User: The target is a DUF1735 domain-containing protein from Flavobacteriales.

Target sequence: MKKLVYLFAFVLAGLISCEPDDICLAETPGTPSLIIVFYDNDQPESKKEVPNLQVKGLGLEAEFYSGTTDSIAIPLKINENSTDFLLSKTENDILFEESITFKHDSYDRFLSRACGYQKIFTNLRTERTNSIVWIESIEIVTDTISDINNTHVKILH

Starting minibinder: DEYIVELPEGYYLVIRKEDGKFKVLFFSPDNPDRPSISAEKDTFDEAFEIMKELALLLFGIEVHQ

Structure prediction before any mutation:
Amino acid sequence: MKKLVYLFAFVLAGLISCEPDDICLAETPGTPSLIIVFYDNDQPESKKEVPNLQVKGLGLEAEFYSGTTDSIAIPLKINENSTDFLLSKTENDILFEESITFKHDSYDRFLSRACGYQKIFTNLRTERTNSIVWIESIEIVTDTISDINNTHVKILH
Amino acid sequence: DEYIVELPEGYYLVIRKEDGKFKVLFFSPDNPDRPSISAEKDTFDEAFEIMKELALLLFGIEVHQ
């Protein structure tokens, strides 16, 4: 009698133990972009738009970004440890181009059964192969890229 | 309504027309409901060029129309 009551209570407790549904908010991307914000080299706390900024992968024809802005979101390579970009601006009909290499690692972070995995980029660092053309300095604000809600890189120009 | 390019390891790229724009969406196999928006262009041809270059950048895959 007592053992049957415990078994019934155990079964009933199992039936009541419904987890809340795992919720996957659409705003969290599976592969976060690299967020770069542009600042004034003479006033490093002030954002500064880049006139007619163009961003390409090095050796690619299509522009991943084109326009006057102080902020961009660009992709990193998923299966390699290096992503090369060509950043250019046009000012007074003069084109300025400069390449930047981002080095990175990555791993998959489990979010939930509903969301699956998210790619996290880590150990973000930069390399420059050319002399300074228009980009005065590059600052890594955070070397972990896990969302798009913060600045990862500051570029002073 | 959608143009889909399959990539290795279950990734894919989609061109979707929304609100009069052509959006380039990048899907992970682990999160099919949470794509990254990679570009937004006024014409399909512009979006297609971005999608081609993304496939080349991310996976080294040439896409032909």

Every structure and outcome here is a computed prediction of the interface, with no laboratory measurement behind it.

What does R34I do to the binder in the first step?

Advisor: It underperforms the starting design in silico. The binder's Arg34 lies in a loop against target Cys24, Ala26, Thr28 and Pro29, hydrogen-bonding to the Thr28 backbone. With isoleucine, no reliable binding pose emerges, possibly because its short, nonpolar side chain cannot replace that reach and bonding.

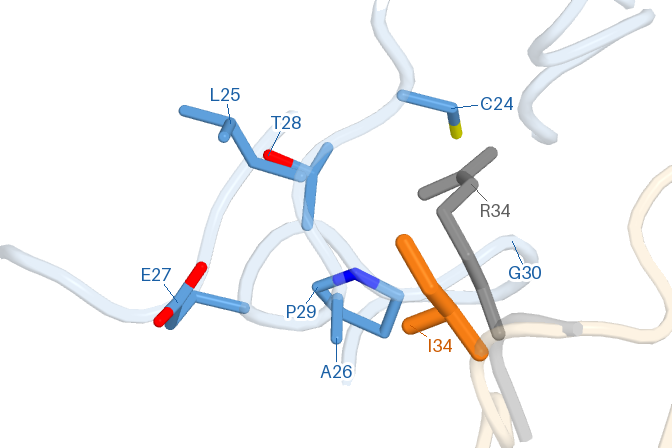
R34I overlaid on the parent's pose by target Cys24 to Gly30, with the old side chain gray, the new one orange and target residues blue. Each close-up shows one of several predicted models, with close polar atoms joined by dashes; a bond that most other predictions lack is treated as absent in the text.

User: What about F26Y?

Advisor: This substitution underperforms in silico. Phe26, on the binder's third strand, rests against target Thr31 and Ile78. Tyrosine adds only a hydroxyl, yet the binder's placement becomes uncertain. There may be no room or partner for that polar group.

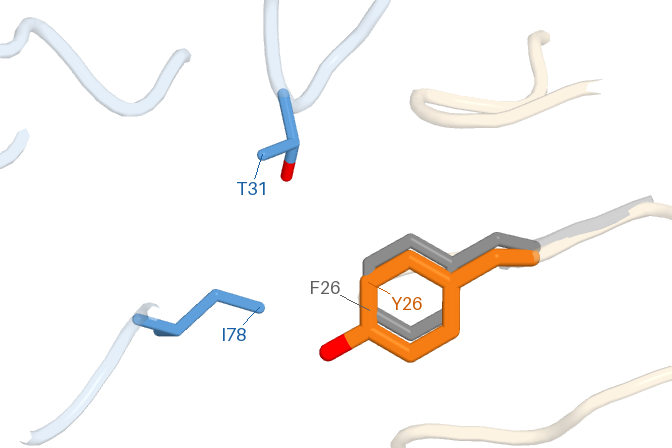
F26Y overlaid on the parent's pose, beside target Thr31 and Ile78.

User: And L54T, in the helix?

Advisor: L54T underperforms the parent in silico. Leucine meets the hydrophobic target residues Phe64 and Pro75, while the threonine variant has no dependable pose. Threonine is shorter, more polar and less suited to a helix, any of which could contribute.

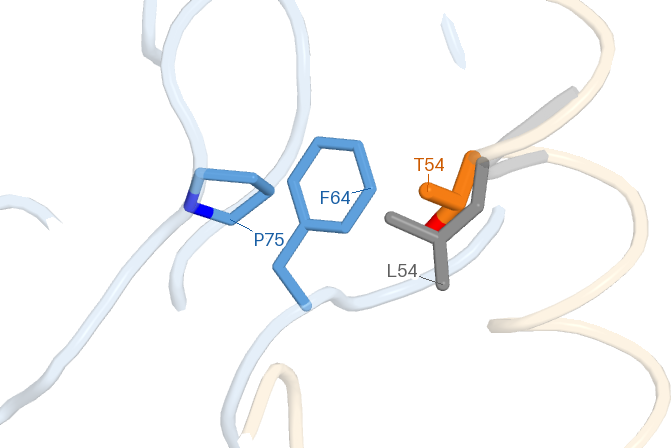
L54T near target Phe64 and Pro75.

User: How does Y11Q fare?

Advisor: In silico, it underperforms. Tyr11, on the binder's second strand, leans on target Ile78, and with glutamine the complex is no longer predicted with confidence. A flexible amide is probably a poor replacement for the broad ring.

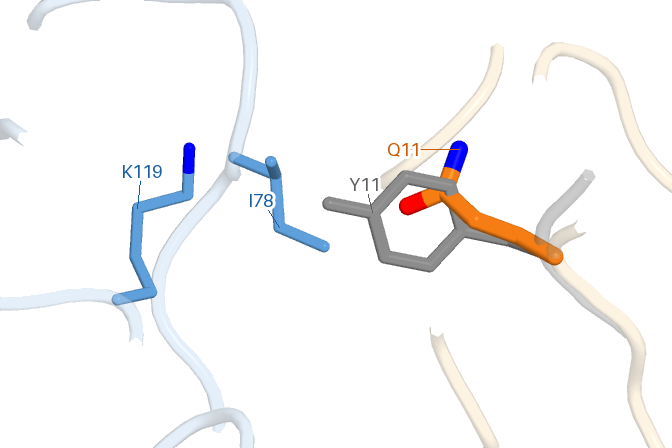
Y11Q overlaid on the parent's pose, with target Ile78 and Lys119.

User: What happens with E53D?

Advisor: It outperforms the parent by a wide margin in silico and becomes the new parent. In the helix, Glu53 touches target Leu60, Ala62 and Phe64 and hydrogen-bonds to the Glu61 backbone. Aspartate gives up Phe64 but bonds to the backbones of both Glu61 and Ala62, so the shorter side chain seems to place its carboxylate better. The backbones of binder Leu56 and Leu57 also gain bonds to target Lys77, although binder Asn31 loses one to target Tyr117.

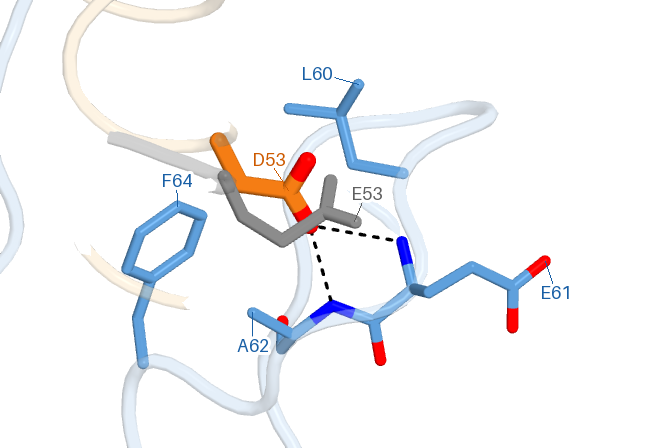
E53D beside target Leu60, Glu61, Ala62 and Phe64.

User: What does I37F do?

Advisor: The variant far outperforms its parent in silico, so Phe37 is carried forward. On the binder's fourth strand, isoleucine reaches only target Pro75, whereas phenylalanine covers Phe64, Ile74 and Pro75. The ring probably fills out this hydrophobic patch. Binder Ser36, next door, gains a backbone hydrogen bond to target Ser33.

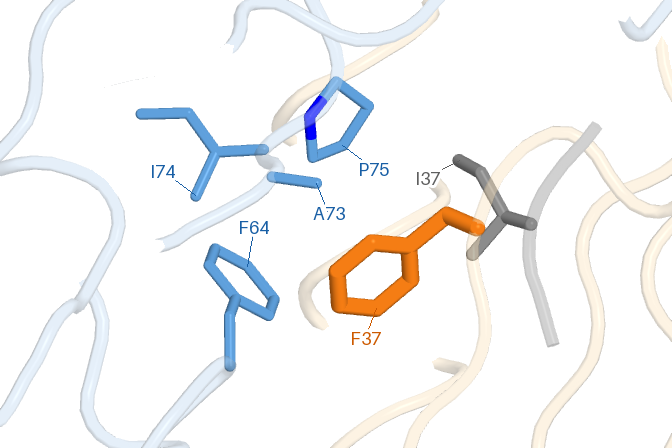
I37F with target Phe64, Ala73, Ile74 and Pro75.

User: How do D53E and L58I work together?

Advisor: The pair underperforms badly in silico. Restoring glutamate costs the contact with target Phe64 that Asp53 makes in this parent, along with the bond to Glu61. In the helix, Ile58 keeps leucine's contacts with target Pro75 and Ile78. That points toward position 53, in line with the earlier E53D result, but this step cannot separate the two.

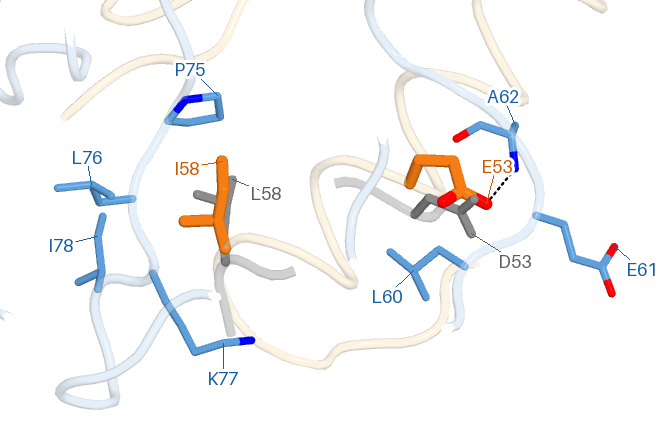
D53E and L58I with target Leu60 to Ala62 and Pro75 to Ile78.

User: And L56K with L58M?

Advisor: Together they heavily underperform the parent in silico. Lys56 still touches target Leu60, as leucine does, and Met58 adds target Leu76 to Pro75 and Ile78. Elsewhere, binder Phe26 loses target Ile78, and the backbone of binder Leu57 loses its bond to target Lys77. Either the new charge or the longer methionine could be unsettling the fit.

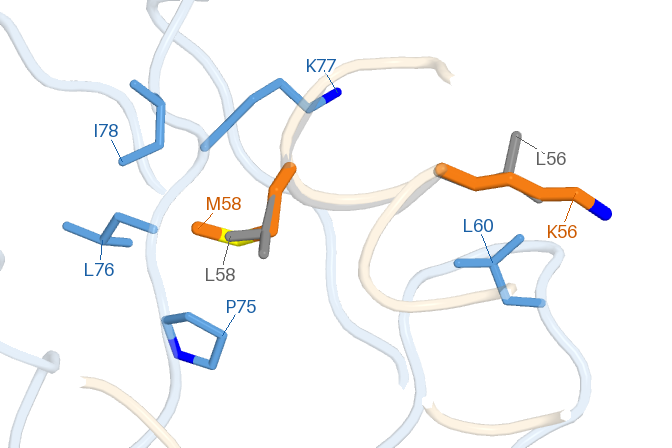
L58M and L56K beside target Leu60 and Pro75 to Ile78.

User: What about I50L with L58Y?

Advisor: This combination underperforms in silico. Leu50, in the helix, retains isoleucine's contacts with target Ala62 and Phe64. Tyr58 still meets target Pro75 and Ile78, but the backbone-to-backbone hydrogen bond with Ile78 disappears. The bulky ring may push the main chains apart, though I50L could share the responsibility.

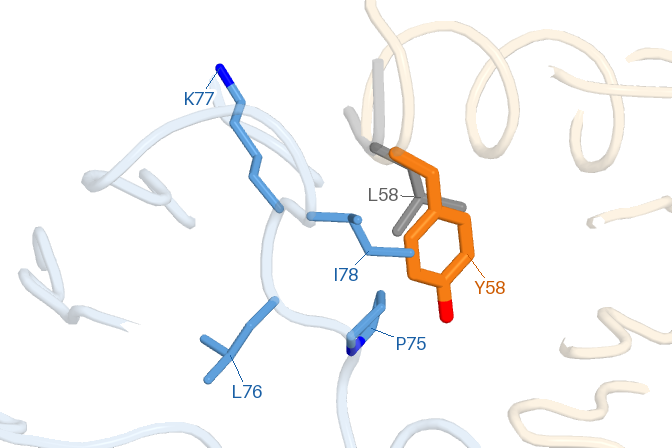
L58Y beside target Pro75, Leu76, Lys77 and Ile78.

User: What comes of R34E and E49A?

Advisor: They roughly match the parent in silico and are not kept. Arg34 here bonds to the backbones of target Cys24 and Ala26 and touches Glu27 and Pro29, while glutamate makes no lasting contact. Position 49 only grazes target Ala62 either way. New contacts from binder Tyr11 and Ser28 to target Thr31 may compensate. Despite the R34I result, arginine appears dispensable in this setting.

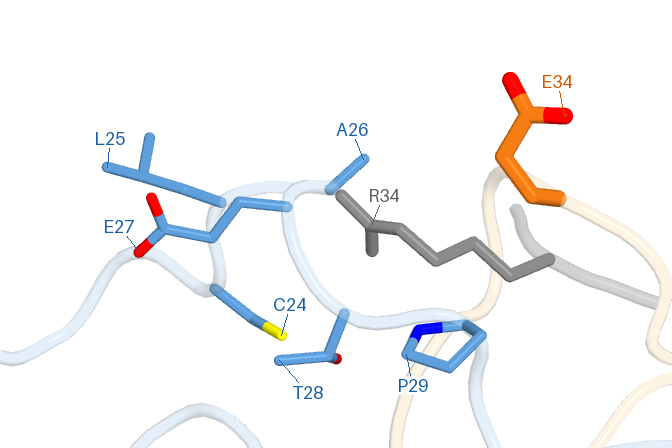
R34E beside the target stretch from Cys24 to Pro29.

User: How about N31R with L58V?

Advisor: These outperform the parent in silico, and both are carried forward. In a binder loop, Asn31 merely brushes target Gly30 and Cys115. Arginine extends against Cys24 and Cys115 and hydrogen-bonds to the backbones of Ala26 and Thr28, a natural role for its guanidinium group. Val58 stops packing against target Ile78 but keeps the backbone bond to it and the Pro75 contact. Neither substitution can be credited alone.

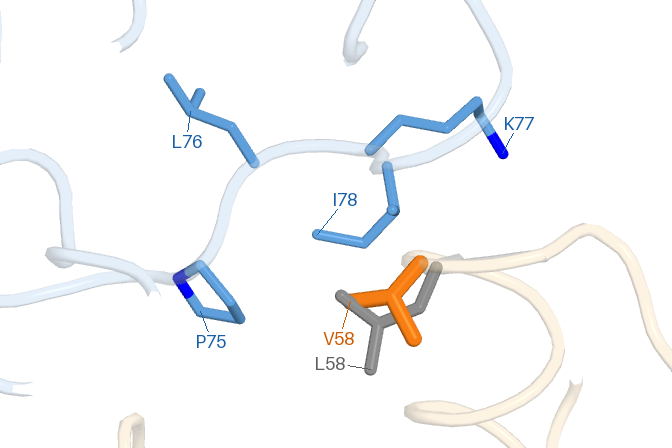
L58V beside target Pro75, Leu76, Lys77 and Ile78.

User: What is the effect of Y11L?

Advisor: Leucine underperforms tyrosine in silico. In this parent, Tyr11 hydrogen-bonds to target Thr31 as well as resting on Ile78, and leucine scarcely reaches either. A new salt bridge between binder Glu9 and target Lys119 comes with a close approach to the like-charged target Asp108. Hydrophobicity alone seems insufficient at position 11.

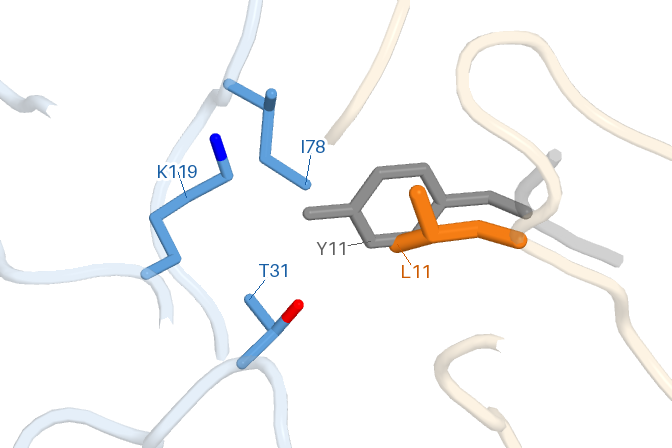
Y11L with target Thr31, Ile78 and Lys119.

User: And K41Q?

Advisor: It is about level with the parent in silico, and Lys41 stays. This fourth-strand lysine only skims target Glu63, and glutamine makes no consistent contact, so the opposite charges appear to contribute little.

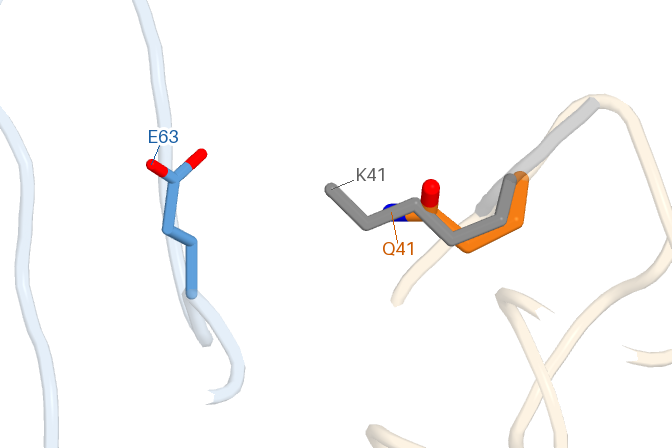
K41Q near target Glu63.

User: What does V58K do?

Advisor: V58K underperforms sharply in silico. Valine sits against target Pro75 with its backbone bonded to Ile78, but with lysine no trustworthy pose is found. A long, charged side chain likely suits this nonpolar spot poorly, especially near target Lys77.

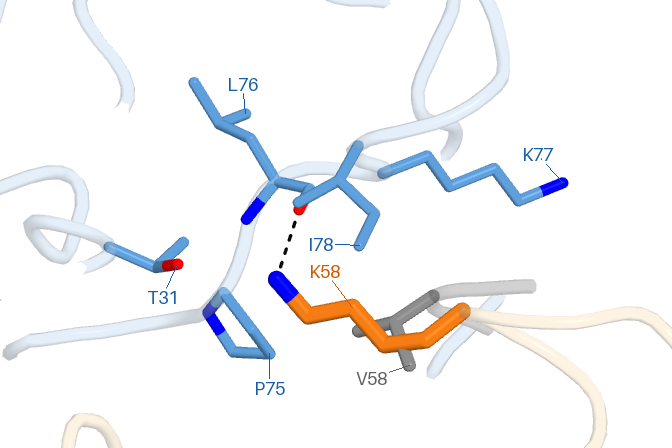
V58K with target Thr31 and Pro75 to Ile78.

User: How does F59Y compare?

Advisor: The two are essentially tied in silico, so the parent is unchanged. Both rings, in the binder's helix, lie against target Ile78 and Asn79, and the backbone bond to Asn79 persists. Unlike at position 26, the hydroxyl seems to be accommodated.

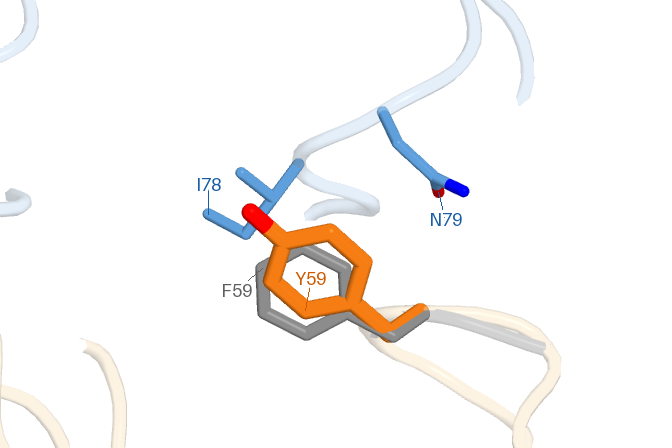
F59Y beside target Ile78 and Asn79.

User: What about R34Q with L57W?

Advisor: In silico, the pair greatly underperforms. Gln34 loses arginine's hold on target Glu27, Thr28 and Pro29. In the helix, Leu57 contacts target Phe64, Pro75, Thr83 and Phe85. Tryptophan drops Pro75 and spreads to target Gly57, Leu58 and Leu60, while the pose shifts and binder Tyr11 loses its bond to target Thr31. Since losing the Arg34 contacts is tolerated in the R34E step, tryptophan's bulk is the likelier cause, though it is not isolated.

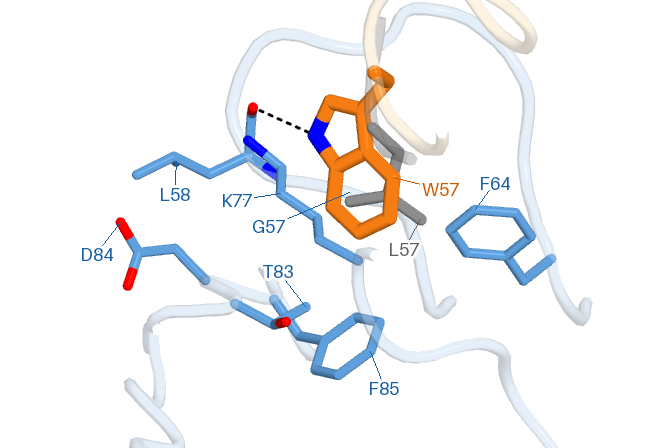
L57W among target Gly57, Leu58, Phe64, Lys77, Thr83 and Phe85.

User: And R31N with V58T?

Advisor: They perform on a par with the parent in silico and are not adopted. Asn31 gives up arginine's packing and hydrogen bonds, just brushing target Gly30. Thr58, shaped much like valine, preserves the contact with target Pro75 and the backbone bond to Ile78. The contacts do not explain the tie, but it cautions against crediting Arg31 for the earlier gain.

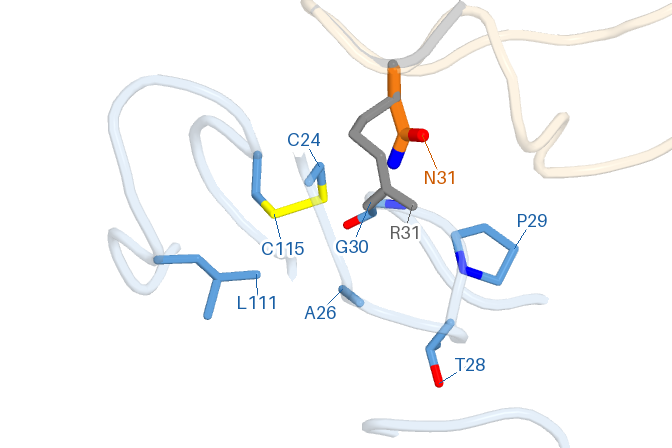
R31N with target Cys24, Ala26, Thr28, Gly30 and Cys115.

User: How does Y11N fare?

Advisor: Asparagine underperforms in silico. It loses tyrosine's hydrogen bond to target Thr31 and hardly meets Ile78, while binder Ser28 also loses its bonds to Thr31. Taken with glutamine and leucine, this suggests the site favors a long aromatic side chain.

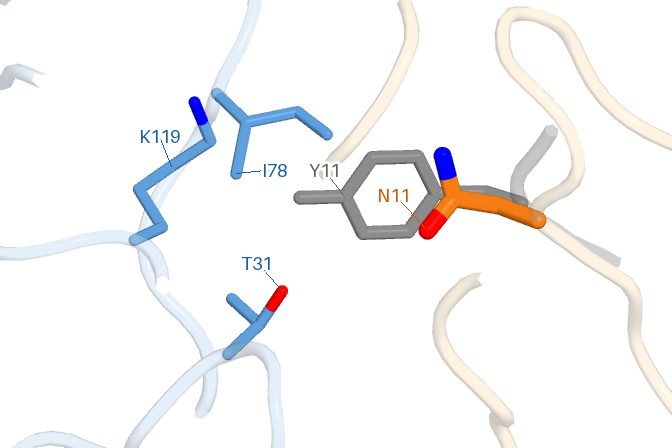
Y11N with target Thr31, Ile78 and Lys119.

User: Which design is best overall?

Advisor: The one carrying E53D, I37F, N31R and L58V, which far outperforms the start in silico and has a confidently predicted interface.

Its sequence: DEYIVELPEGYYLVIRKEDGKFKVLFFSPDRPDRPSFSAEKDTFDEAFEIMKDLALLVFGIEVHQ

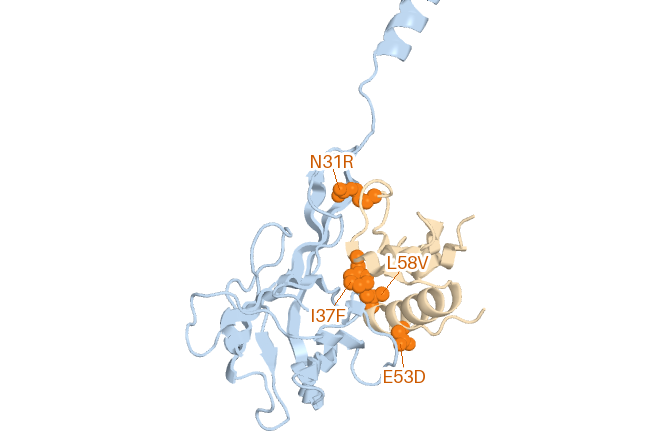
The final complex, with the target pale blue, the binder pale orange and side chains that differ from the start as orange spheres.

User: What does this target want from a binder?

Advisor: The predictions favor nonpolar cover over target Phe64, Ile74 and Pro75, supplied by binder Phe37 with Ile50, Leu54 and Leu57. At the edge of that patch, they favor a short aspartate at binder position 53, bonding to the backbones of target Glu61 and Ala62. Phe37 and Asp53 are the clearest individual gains.

Around target Thr31 and Ile78, the preference is for binder Tyr11 and Phe26. Position 58 does best with a compact side chain such as valine or threonine, with its backbone bonded to Ile78, although both appear only in paired substitutions. Binder Arg31 and Arg34 reach the backbone of the target loop at Ala26 to Thr28, but each can be replaced in some combination. Position 59 accepts phenylalanine or tyrosine, and position 41 lysine or glutamine.

The predictions disfavor smaller, nonaromatic residues at binder position 11, tyrosine at 26, threonine at 54 and lysine at 58, as well as isoleucine at 34 in the starting design. Paired substitutions also warn, less firmly, against tryptophan at 57 and larger side chains at 58.